# Side-chain substitutions in a minibinder against an archaeal TIGR04076 family protein

The target, a TIGR04076 family protein from Archaea: MYKVTVQVKEVRGNCALGYKPGDTFTIEKFYIKDTGKGICLHALASMLTLLAPLLKGVPATALGIGKQEDTGYTQCPDPGKPYTCGGTVIFELKREKIEEK

The starting 85-residue minibinder: SSMDDEIRRLMREMARELARARSEDEEERIVERYMREASRVAERYGYELEMLLLIPNPEDGYIIIIQMKDSEGYIRILMITVRVN

Computed backbone of the complex, before any changes:
């Protein structure tokens, strides 16, 4: 069983939730913990089908989202300018094996 | 559907218990119990419960995401907003 930490790597333009590089949220079992900014549901929804296999031990390389087993990358669904007034957020997904209880 | 209604009921009940939990250990026991019940419901309808995510919202209670997969690999996702205040 793994936990997955999602970290903001890059922000281009405007993020309505105010994410900045270094902000994180972590998925362990059923818990999501954040740095106090809350969770962007659009970003979370866009990664759900990637999160379930990562938590179960499918490597990021097999999912096609990374060059290393334990590290993958996604982006928020906002395509940014010129198509929206918002911006683009790049997320890093790092998995770590956890001890079973 | 009848499965969705049963799972929504279980998640509303879970959220009410979670609102009264006094420790992270108690929260884990509550969620694990309700995950077992939700898994039994899903199994009756031909689904395997794959993932439950609990997103606390201090002003509105909880947002609960449940991802399930049937025997053919099709995925069903429920997003349930529960207010506890």
């Amino acid at each position: 069983m793994y936990k997955v930490t999602v970290q903001v790597k890059e922000v281009r333009g405007n993020c309505a939730l105010g994410y900045k590089p270094g902000d994180t949220f972590t998925i362990e079992k059923f818990y999501i913990k954040d740095t106090g900014k809350g969770i962007c549901l659009h970003a979370l929804a866009s990664m759900l089908t990637l999160l379930a296999p990562l938590l179960k031990g499918v490597p990021a390389t097999a999912l096609g989202i990374g060059k290393q087993e334990d590290t993958g990358y996604t982006q928020c669904p906002d395509p940014g300018k010129p198509y929206t007034c918002g911006g683009t957020v790049i997320f890093e997904l790092k998995r770590e094996k956890i001890e079973e209880k | 559907s009848s499965m969705d209604d049963e799972i929504r009921r279980l998640m509303r009940e879970m959220a009410r218990e979670l609102a009264r939990a006094r420790s992270e250990d108690e929260e884990e026991r509550i969620v694990e119990r309700y995950m077992r019940e939700a898994s039994r419901v899903a199994e009756r309808y031909g689904y395997e419960l794959e993932m439950l995510l609990l997103i606390p919202n201090p002003e509105d209670g909880y947002i609960i995401i449940i991802q399930m997969k049937d025997s053919e690999g099709y995925i069903r996702i429920l997003m349930i907003t529960v207010r506890v205040n």

Every structure and binding effect described here was computed, and none should be taken as an experimental result.

1. E24Y/M51Y/L52S impaired predicted binding relative to the reference, meaning the best design so far, here the starting one. In the binder's first strand, M51 had rested against target A52, and L52 had grazed target K29 and F30. E24, in its second helix, had only brushed target Y31. The mutant could not be placed reliably on the target, so no single substitution could be blamed.

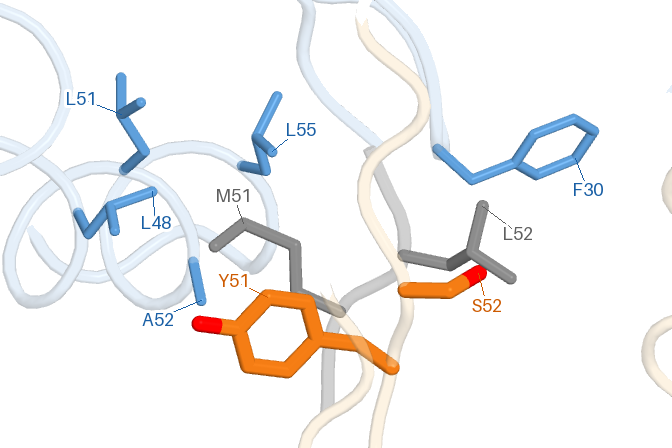
M51Y and L52S near target F30, L48 and A52, with old side chains in gray, new ones in orange and target residues in blue. Dashes in these pictures mark polar contacts in a single prediction; the text goes by what most predictions agree on, which may be fewer bonds.

2. Relative to the reference, E28A/E50D/M51F was predicted to bind worse. Binder E28, in the second helix, had formed a salt bridge with target K29 and leaned on target F30, while binder E50, in the first strand, had scarcely reached target K56. Again no dependable pose emerged. Alanine cannot form that salt bridge, and a rigid ring may have fitted poorly where M51 met target A52, but both explanations were inferences.

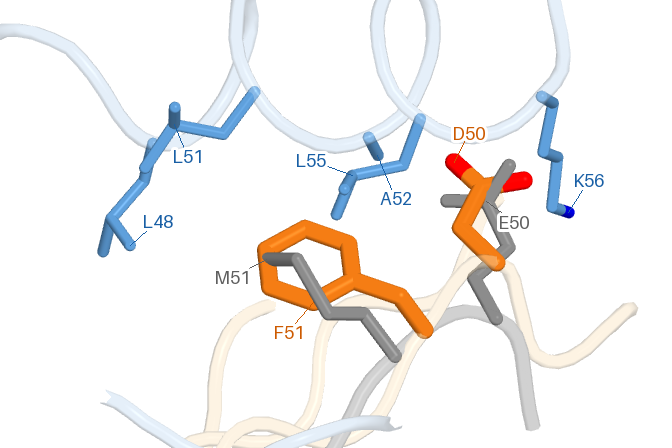
M51F and E50D beside target L48, A52 and K56.

3. Following E28D/I55H/I63L, the binder was predicted to bind far more strongly, and this mutant became the reference. The shorter D28 kept the salt bridge to target K29 and added hydrogen bonds to target Y31, including a backbone one. In the first strand, H55 lay against target I32, as isoleucine had, but also packed against and hydrogen-bonded to target T35. Position 63, in the second strand, skimmed target L41 before and after. Elsewhere, binder E32 and M35 settled onto target F30, and binder E50 gained a backbone hydrogen bond to target K56. The new polar contacts plausibly helped, although the substitutions shared the credit.

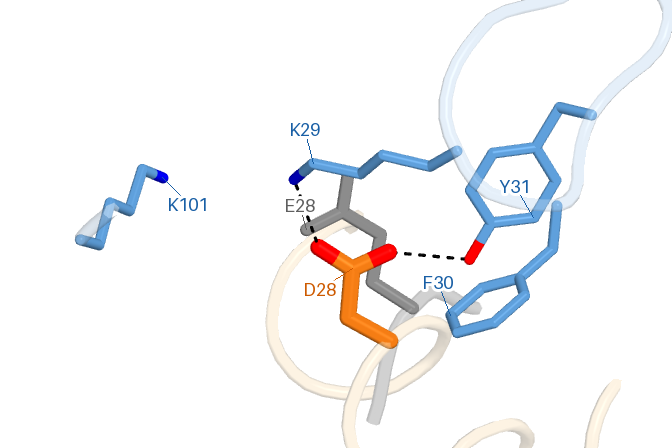
E28D with target K29, F30 and Y31.

4. Judged against the reference, the M35D mutant's modelled hold on the target was firmer, and it was carried forward. Position 35, in the binder's second helix, lay against target F30 with either side chain. The gains appeared nearby, where binder V31 met target Y31 and binder L52 met target F30. Aspartate is no obvious partner for an aromatic ring, so its smaller size may simply have let the neighbors sit closer.

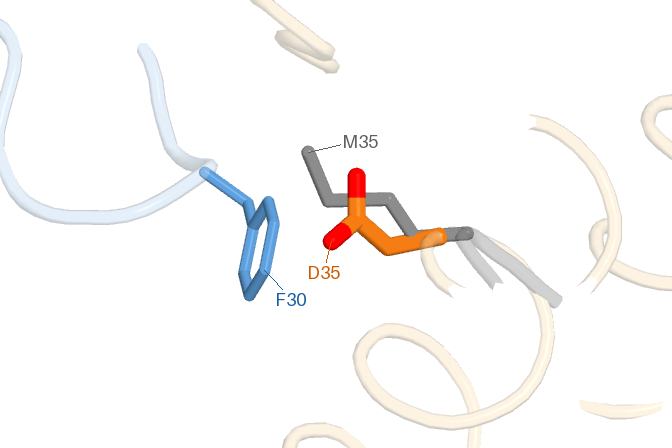
M35D next to target F30.

5. Predicted binding by the M11Q mutant surpassed that of the reference, which it replaced. Neither methionine nor glutamine at this site in the binder's first helix made lasting contact with the target. Farther away, binder E50 came to rest on target A52, and binder M51 lost touch with target L51. These shifts did not clearly explain the gain, which was presumably indirect.

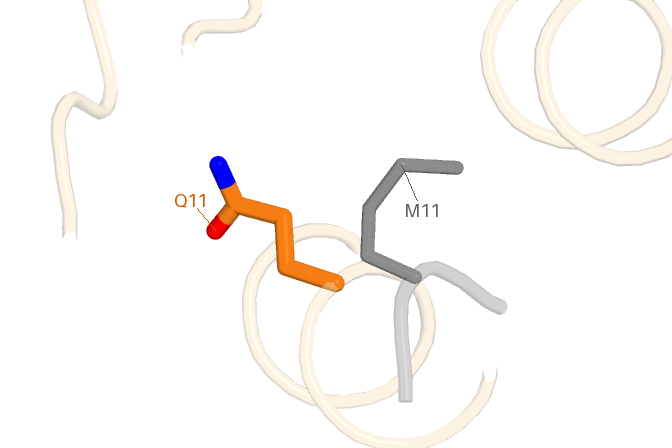
M11Q, with no target residue close enough to be drawn.

6. Modelling suggested that, upon E50D/H55Q/I75M, the binder lost affinity, so the reference stayed. Binder H55 had by then been lying against target I32 and I39 and hydrogen-bonding to target D34, whereas Q55 kept only I32. In the third strand, M75 barely reached target T49, against which isoleucine had packed. D50 gave up target A52 but added a salt bridge to target K56, and binder M51 regained target L51. The losses at 55 and 75 may have outweighed these additions.

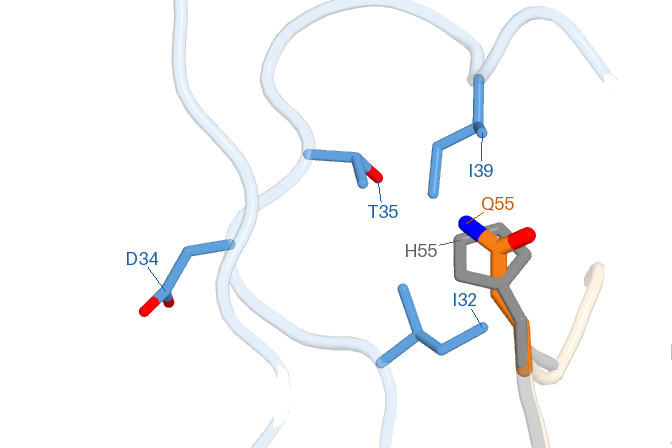
H55Q among target I32, D34, T35 and I39.

7. L49I/L52V/L53G was worth a look, because it severely impaired predicted binding. All of these lay in the binder's first strand. L49 had only grazed target K56, but L52 had rested on target F30, and L53 had nestled among target I27, F30 and I32. The mutant had no trustworthy pose. Glycine was the natural suspect, since it removes a hydrophobic side chain and tends to destabilize strands, but it was not tested alone.

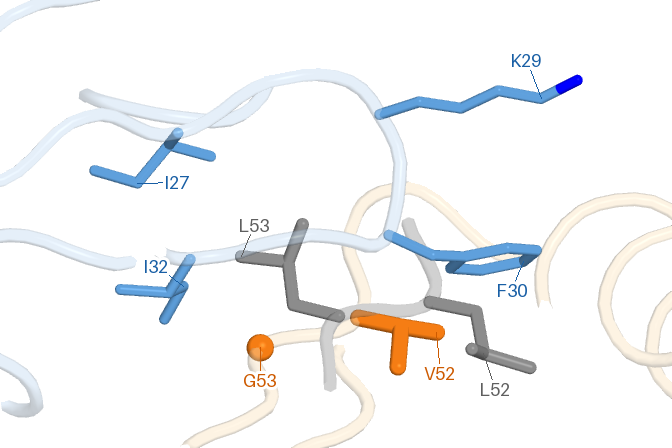
L53G and L52V facing target I27, K29, F30 and I32.

8. Relative to the reference, V31A/E37L/H55L was expected to bind worse. In the binder's second helix, A31 kept target F30 but lost target Y31, and position 37 stayed clear of the target. L55 retained target I32 while losing I39 and the hydrogen bond to D34, which a leucine side chain cannot make. Binder E32 gained a salt bridge to target K29, and binder E50 left target A52. The echo of mutant 6 suggested that histidine's mix of flat ring and polar nitrogens suited this site.

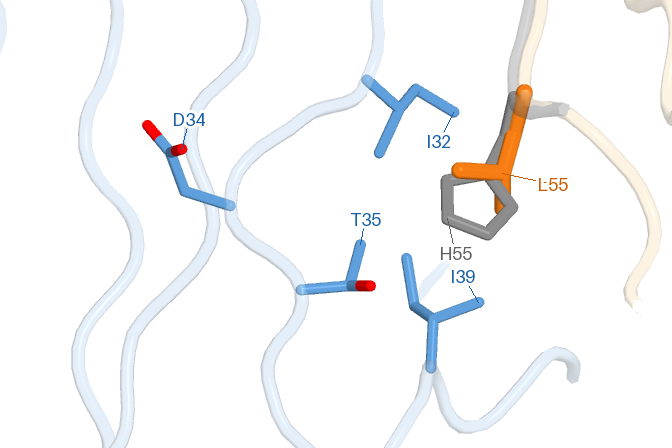
H55L among target I32, D34, T35 and I39.

9. Following P58K, the binder was expected to bind about as strongly as before, and the substitution was not kept. Position 58 sat in a binder loop, where neither proline nor lysine engaged the target steadily. The added positive charge apparently found no partner.

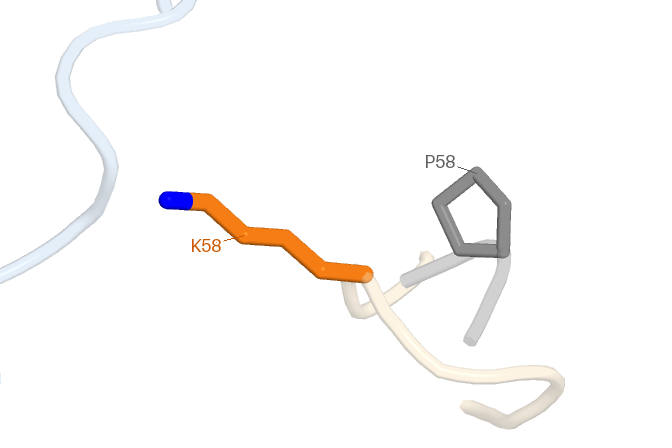
P58K in an overlay of the two binders, with no target residue close enough to be drawn.

10. Judged against the reference, the E27V mutant's computed hold was neither firmer nor looser. Glutamate at this site in the binder's second helix had only brushed target Y31, whereas valine packed against it. That extra hydrophobic contact evidently counted for little, and the reference kept E27.

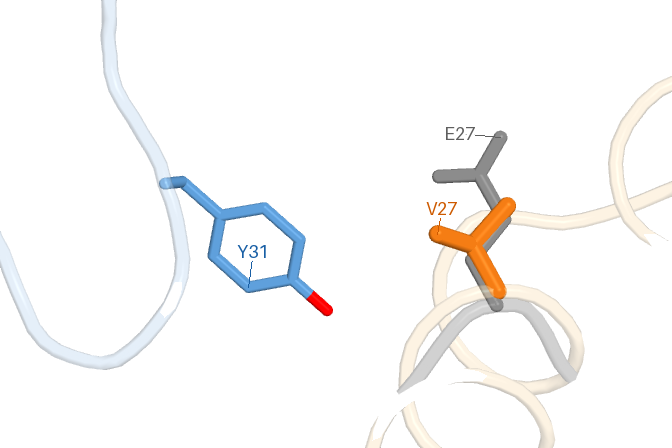
E27V beside target Y31.

11. Predicted binding by the L54I mutant resembled that of the reference, so leucine stayed. Binder L54, in the first strand, had formed backbone-to-backbone hydrogen bonds with target F30 and I32 and laid its side chain on target Y31. Isoleucine preserved the hydrogen bonds but lost Y31, and binder E32 slipped off target F30. The backbone pairing, which a strand-friendly isoleucine can support, seemed to matter more than that packing.

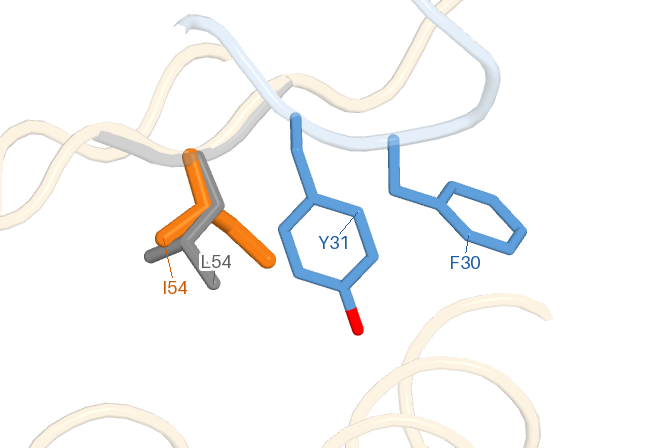
L54I with target F30 and Y31.

12. Modelling suggested that, upon V31A/E50D/P56K, the binder gained affinity, and this mutant became the reference. D50 kept the backbone hydrogen bond to target K56 and traded packing on target A52 for a salt bridge with that lysine. A31 held target F30 but released Y31, with which binder D28 gained packing and backbone hydrogen bonding. Binder L52 loosened from target F30. In the first strand, binder P56 had grazed target I32, and its replacement made no steady contact. The salt bridge was a plausible contributor, but E50D and V31A had each appeared in losing mutants too, so the credit belonged to the combination.

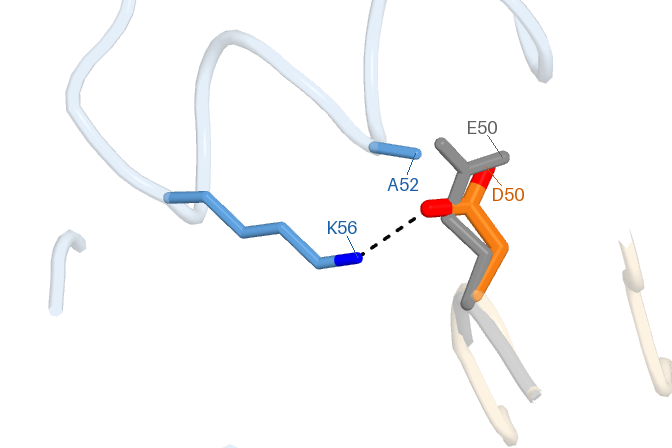
E50D near target A52 and K56.

13. D50W merited a look, because it impaired predicted binding. Tryptophan spread from the binder's first strand over target A52, P53 and K56, but gave up both the salt bridge and the backbone hydrogen bond to K56. Binder M51 also lost target L48, and binder M79 lost target L44. As a lone substitution, it suggested that a small acid served better here than a broad ring, whose bulk may have disturbed the neighboring packing.

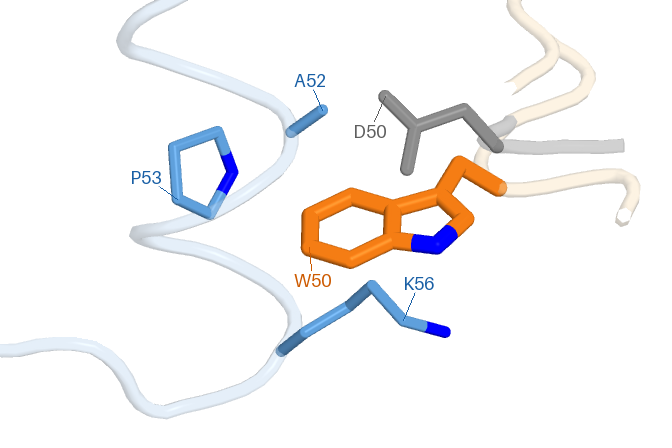
D50W against target A52, P53 and K56.

14. Relative to the reference, D50S/L63F/I75F was predicted to bind much worse. S50 kept the backbone hydrogen bond to target K56 but, being uncharged, lost the salt bridge. The phenylalanines in the binder's second and third strands still met target L41 and T49, respectively, yet binder M79 lost target L41 and L44. The larger rings may have propped the sheet away from the target's helical surface, though their effect could not be separated from that of the missing charge.

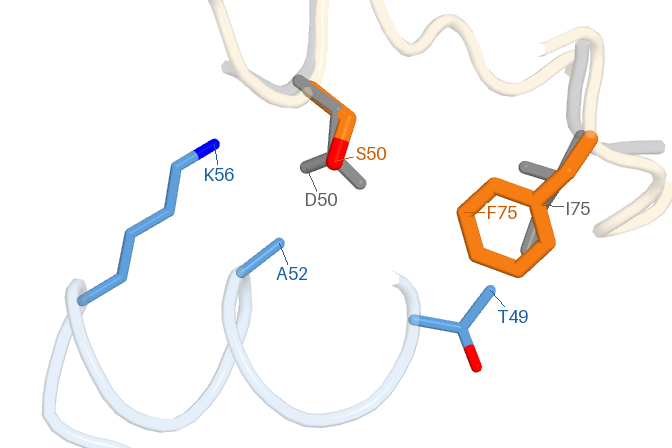
D50S and I75F with target T49, A52 and K56.

15. Following E27Q, the binder was predicted to bind about as strongly as before, and the reference was unchanged. Glutamine, like glutamate, only skimmed target Y31 from the binder's second helix. Together with E27V, this suggested that the negative charge at 27 was dispensable.

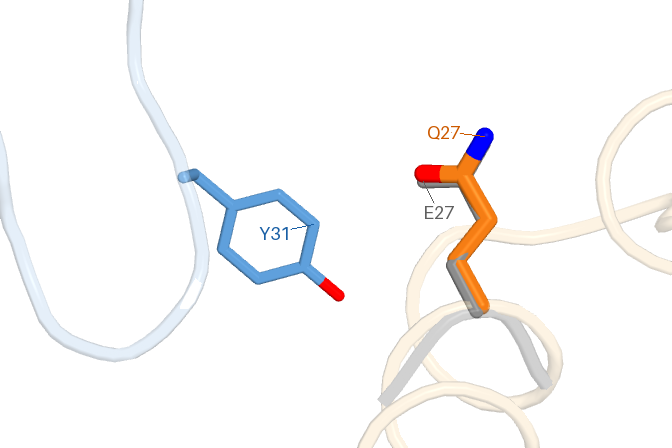
E27Q beside target Y31.

16. Judged against the reference, the E24A/M51E/L63R mutant's modelled hold was far looser. Binder E24 had barely reached target Y31, but M51 had covered target L48 and A52, and L63 had rested on target L41. No reliable pose was found. Burying charged groups against such nonpolar residues is costly, which made the substitutions at 51 and 63 the likelier causes.

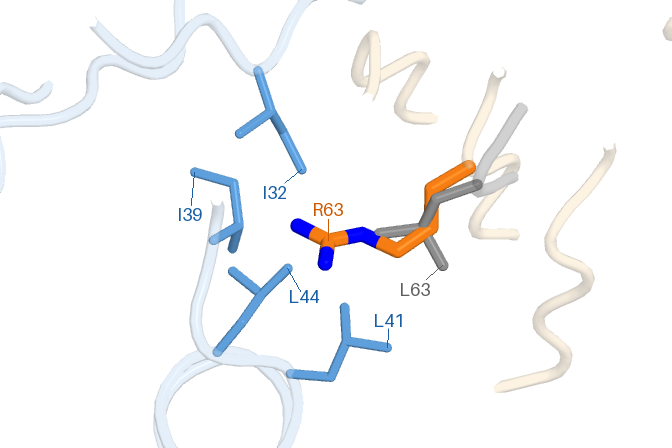
L63R, overlaid on the reference pose, near target I32, I39, L41 and L44.

17. Predicted binding by the E32M/L54V/I65R mutant trailed far behind that of the reference. Binder E32 had leaned on target F30, L54 had paired with the backbone of target F30 and I32, and I65, in the second strand, had sat against target L44 and L48. The mutant's placement was uncertain. Arginine facing these leucines looked the poorest chemical match, although it was not isolated.

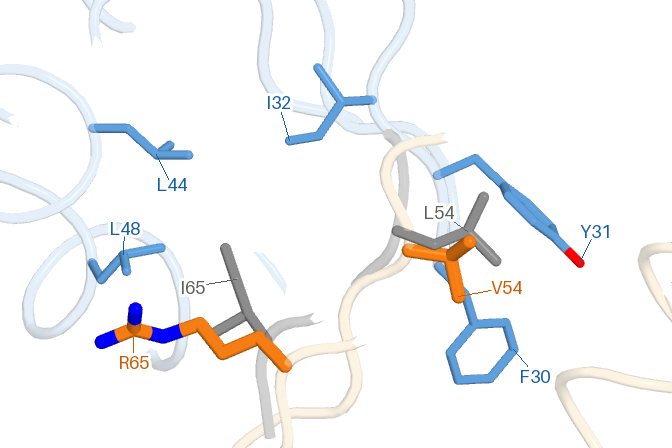
L54V and I65R with target F30, Y31, I32, L44 and L48.

18. Modelling suggested that, upon E27K/E32Q/L52R, the binder lost a great deal of affinity, and no credible pose remained. Binder E32 had packed against target F30, while E27 had only brushed target Y31, and L52 had grazed target K29 and F30. Such light contacts did not readily explain so large a loss. Each substitution made the binder more positive, however, so repulsion near target K29 was one possibility.

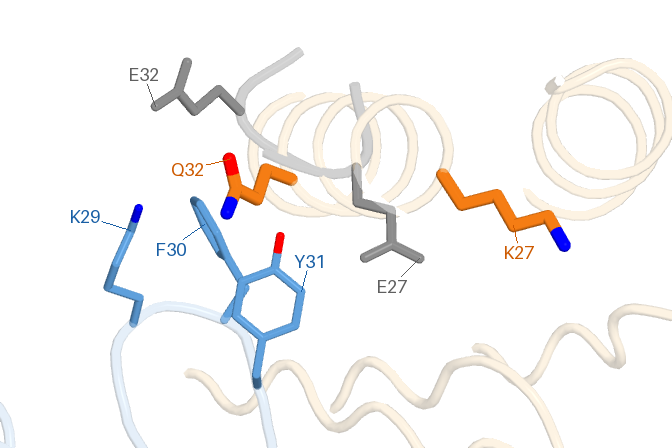
E32Q and E27K, overlaid on the reference pose, near target K29, F30 and Y31.

19. D35N/L54D/I65L deserved a look, because it sharply impaired predicted binding. Binder D35 had touched target F30, I65 had packed against target L44 and L48, and L54 had combined backbone pairing with a contact to target Y31. The mutant could not be positioned with confidence. Aspartate is a poor strand former and may have undermined the pairing at 54, although the milder substitutions could not be cleared.

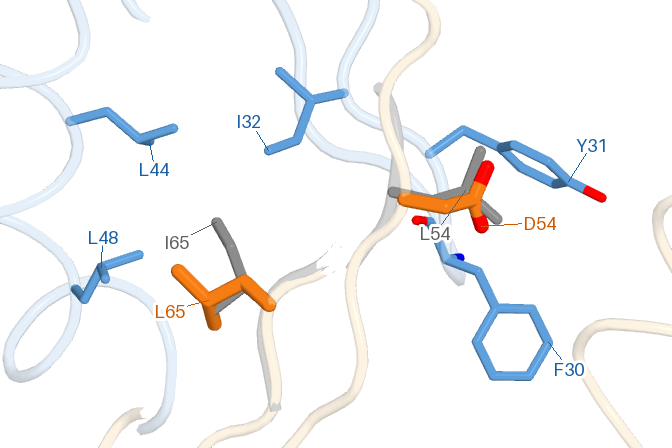
L54D and I65L, overlaid on the reference pose, with target F30, Y31, I32, L44 and L48.

The best design overall was mutant 12, which carried M11Q/E28D/V31A/M35D/E50D/I55H/P56K/I63L. It had a confidently modelled interface and was predicted to bind far better than the starting design.

Its sequence: SSMDDEIRRLQREMARELARARSEDEEDRIAERYDREASRVAERYGYELDMLLLHKNPEDGYLIIIQMKDSEGYIRILMITVRVN

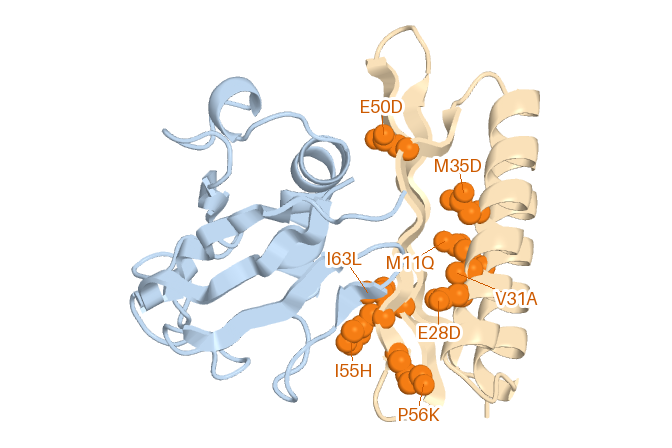
The whole final complex, with the target in pale blue, the binder in pale orange and side chains that differ from the start as orange spheres.

For this target, the predictions favored a binder strand paired with the backbone of target F30 and I32, using leucine or isoleucine at binder position 54. Beside it, binder L53 supplied a hydrophobic side chain for target I27, F30 and I32, while binder A31, E32 and D35 gathered around target F30. The target's helical surface, formed by L41, L44, A45, L48, T49 and A52, was best met by nonpolar, nonaromatic side chains: binder M51, L63, I65, I75, I77 and M79.

Around this core, the predictions favored short acids at binder positions 28 and 50, for target K29 and K56, and histidine at 55, which could pack against target I32 and I39 while hydrogen-bonding to D34. Glutamine at 11 helped without touching the target, and the lone substitutions at 27 and 58 made little difference.

The predictions argued most directly against tryptophan at binder position 50. On the less certain evidence of combined substitutions, they also disfavored charges or aromatic rings in the sheet facing the target's helical surface, glycine at 53, aspartate at 54, loss of the histidine at 55, and added positive charge near target K29.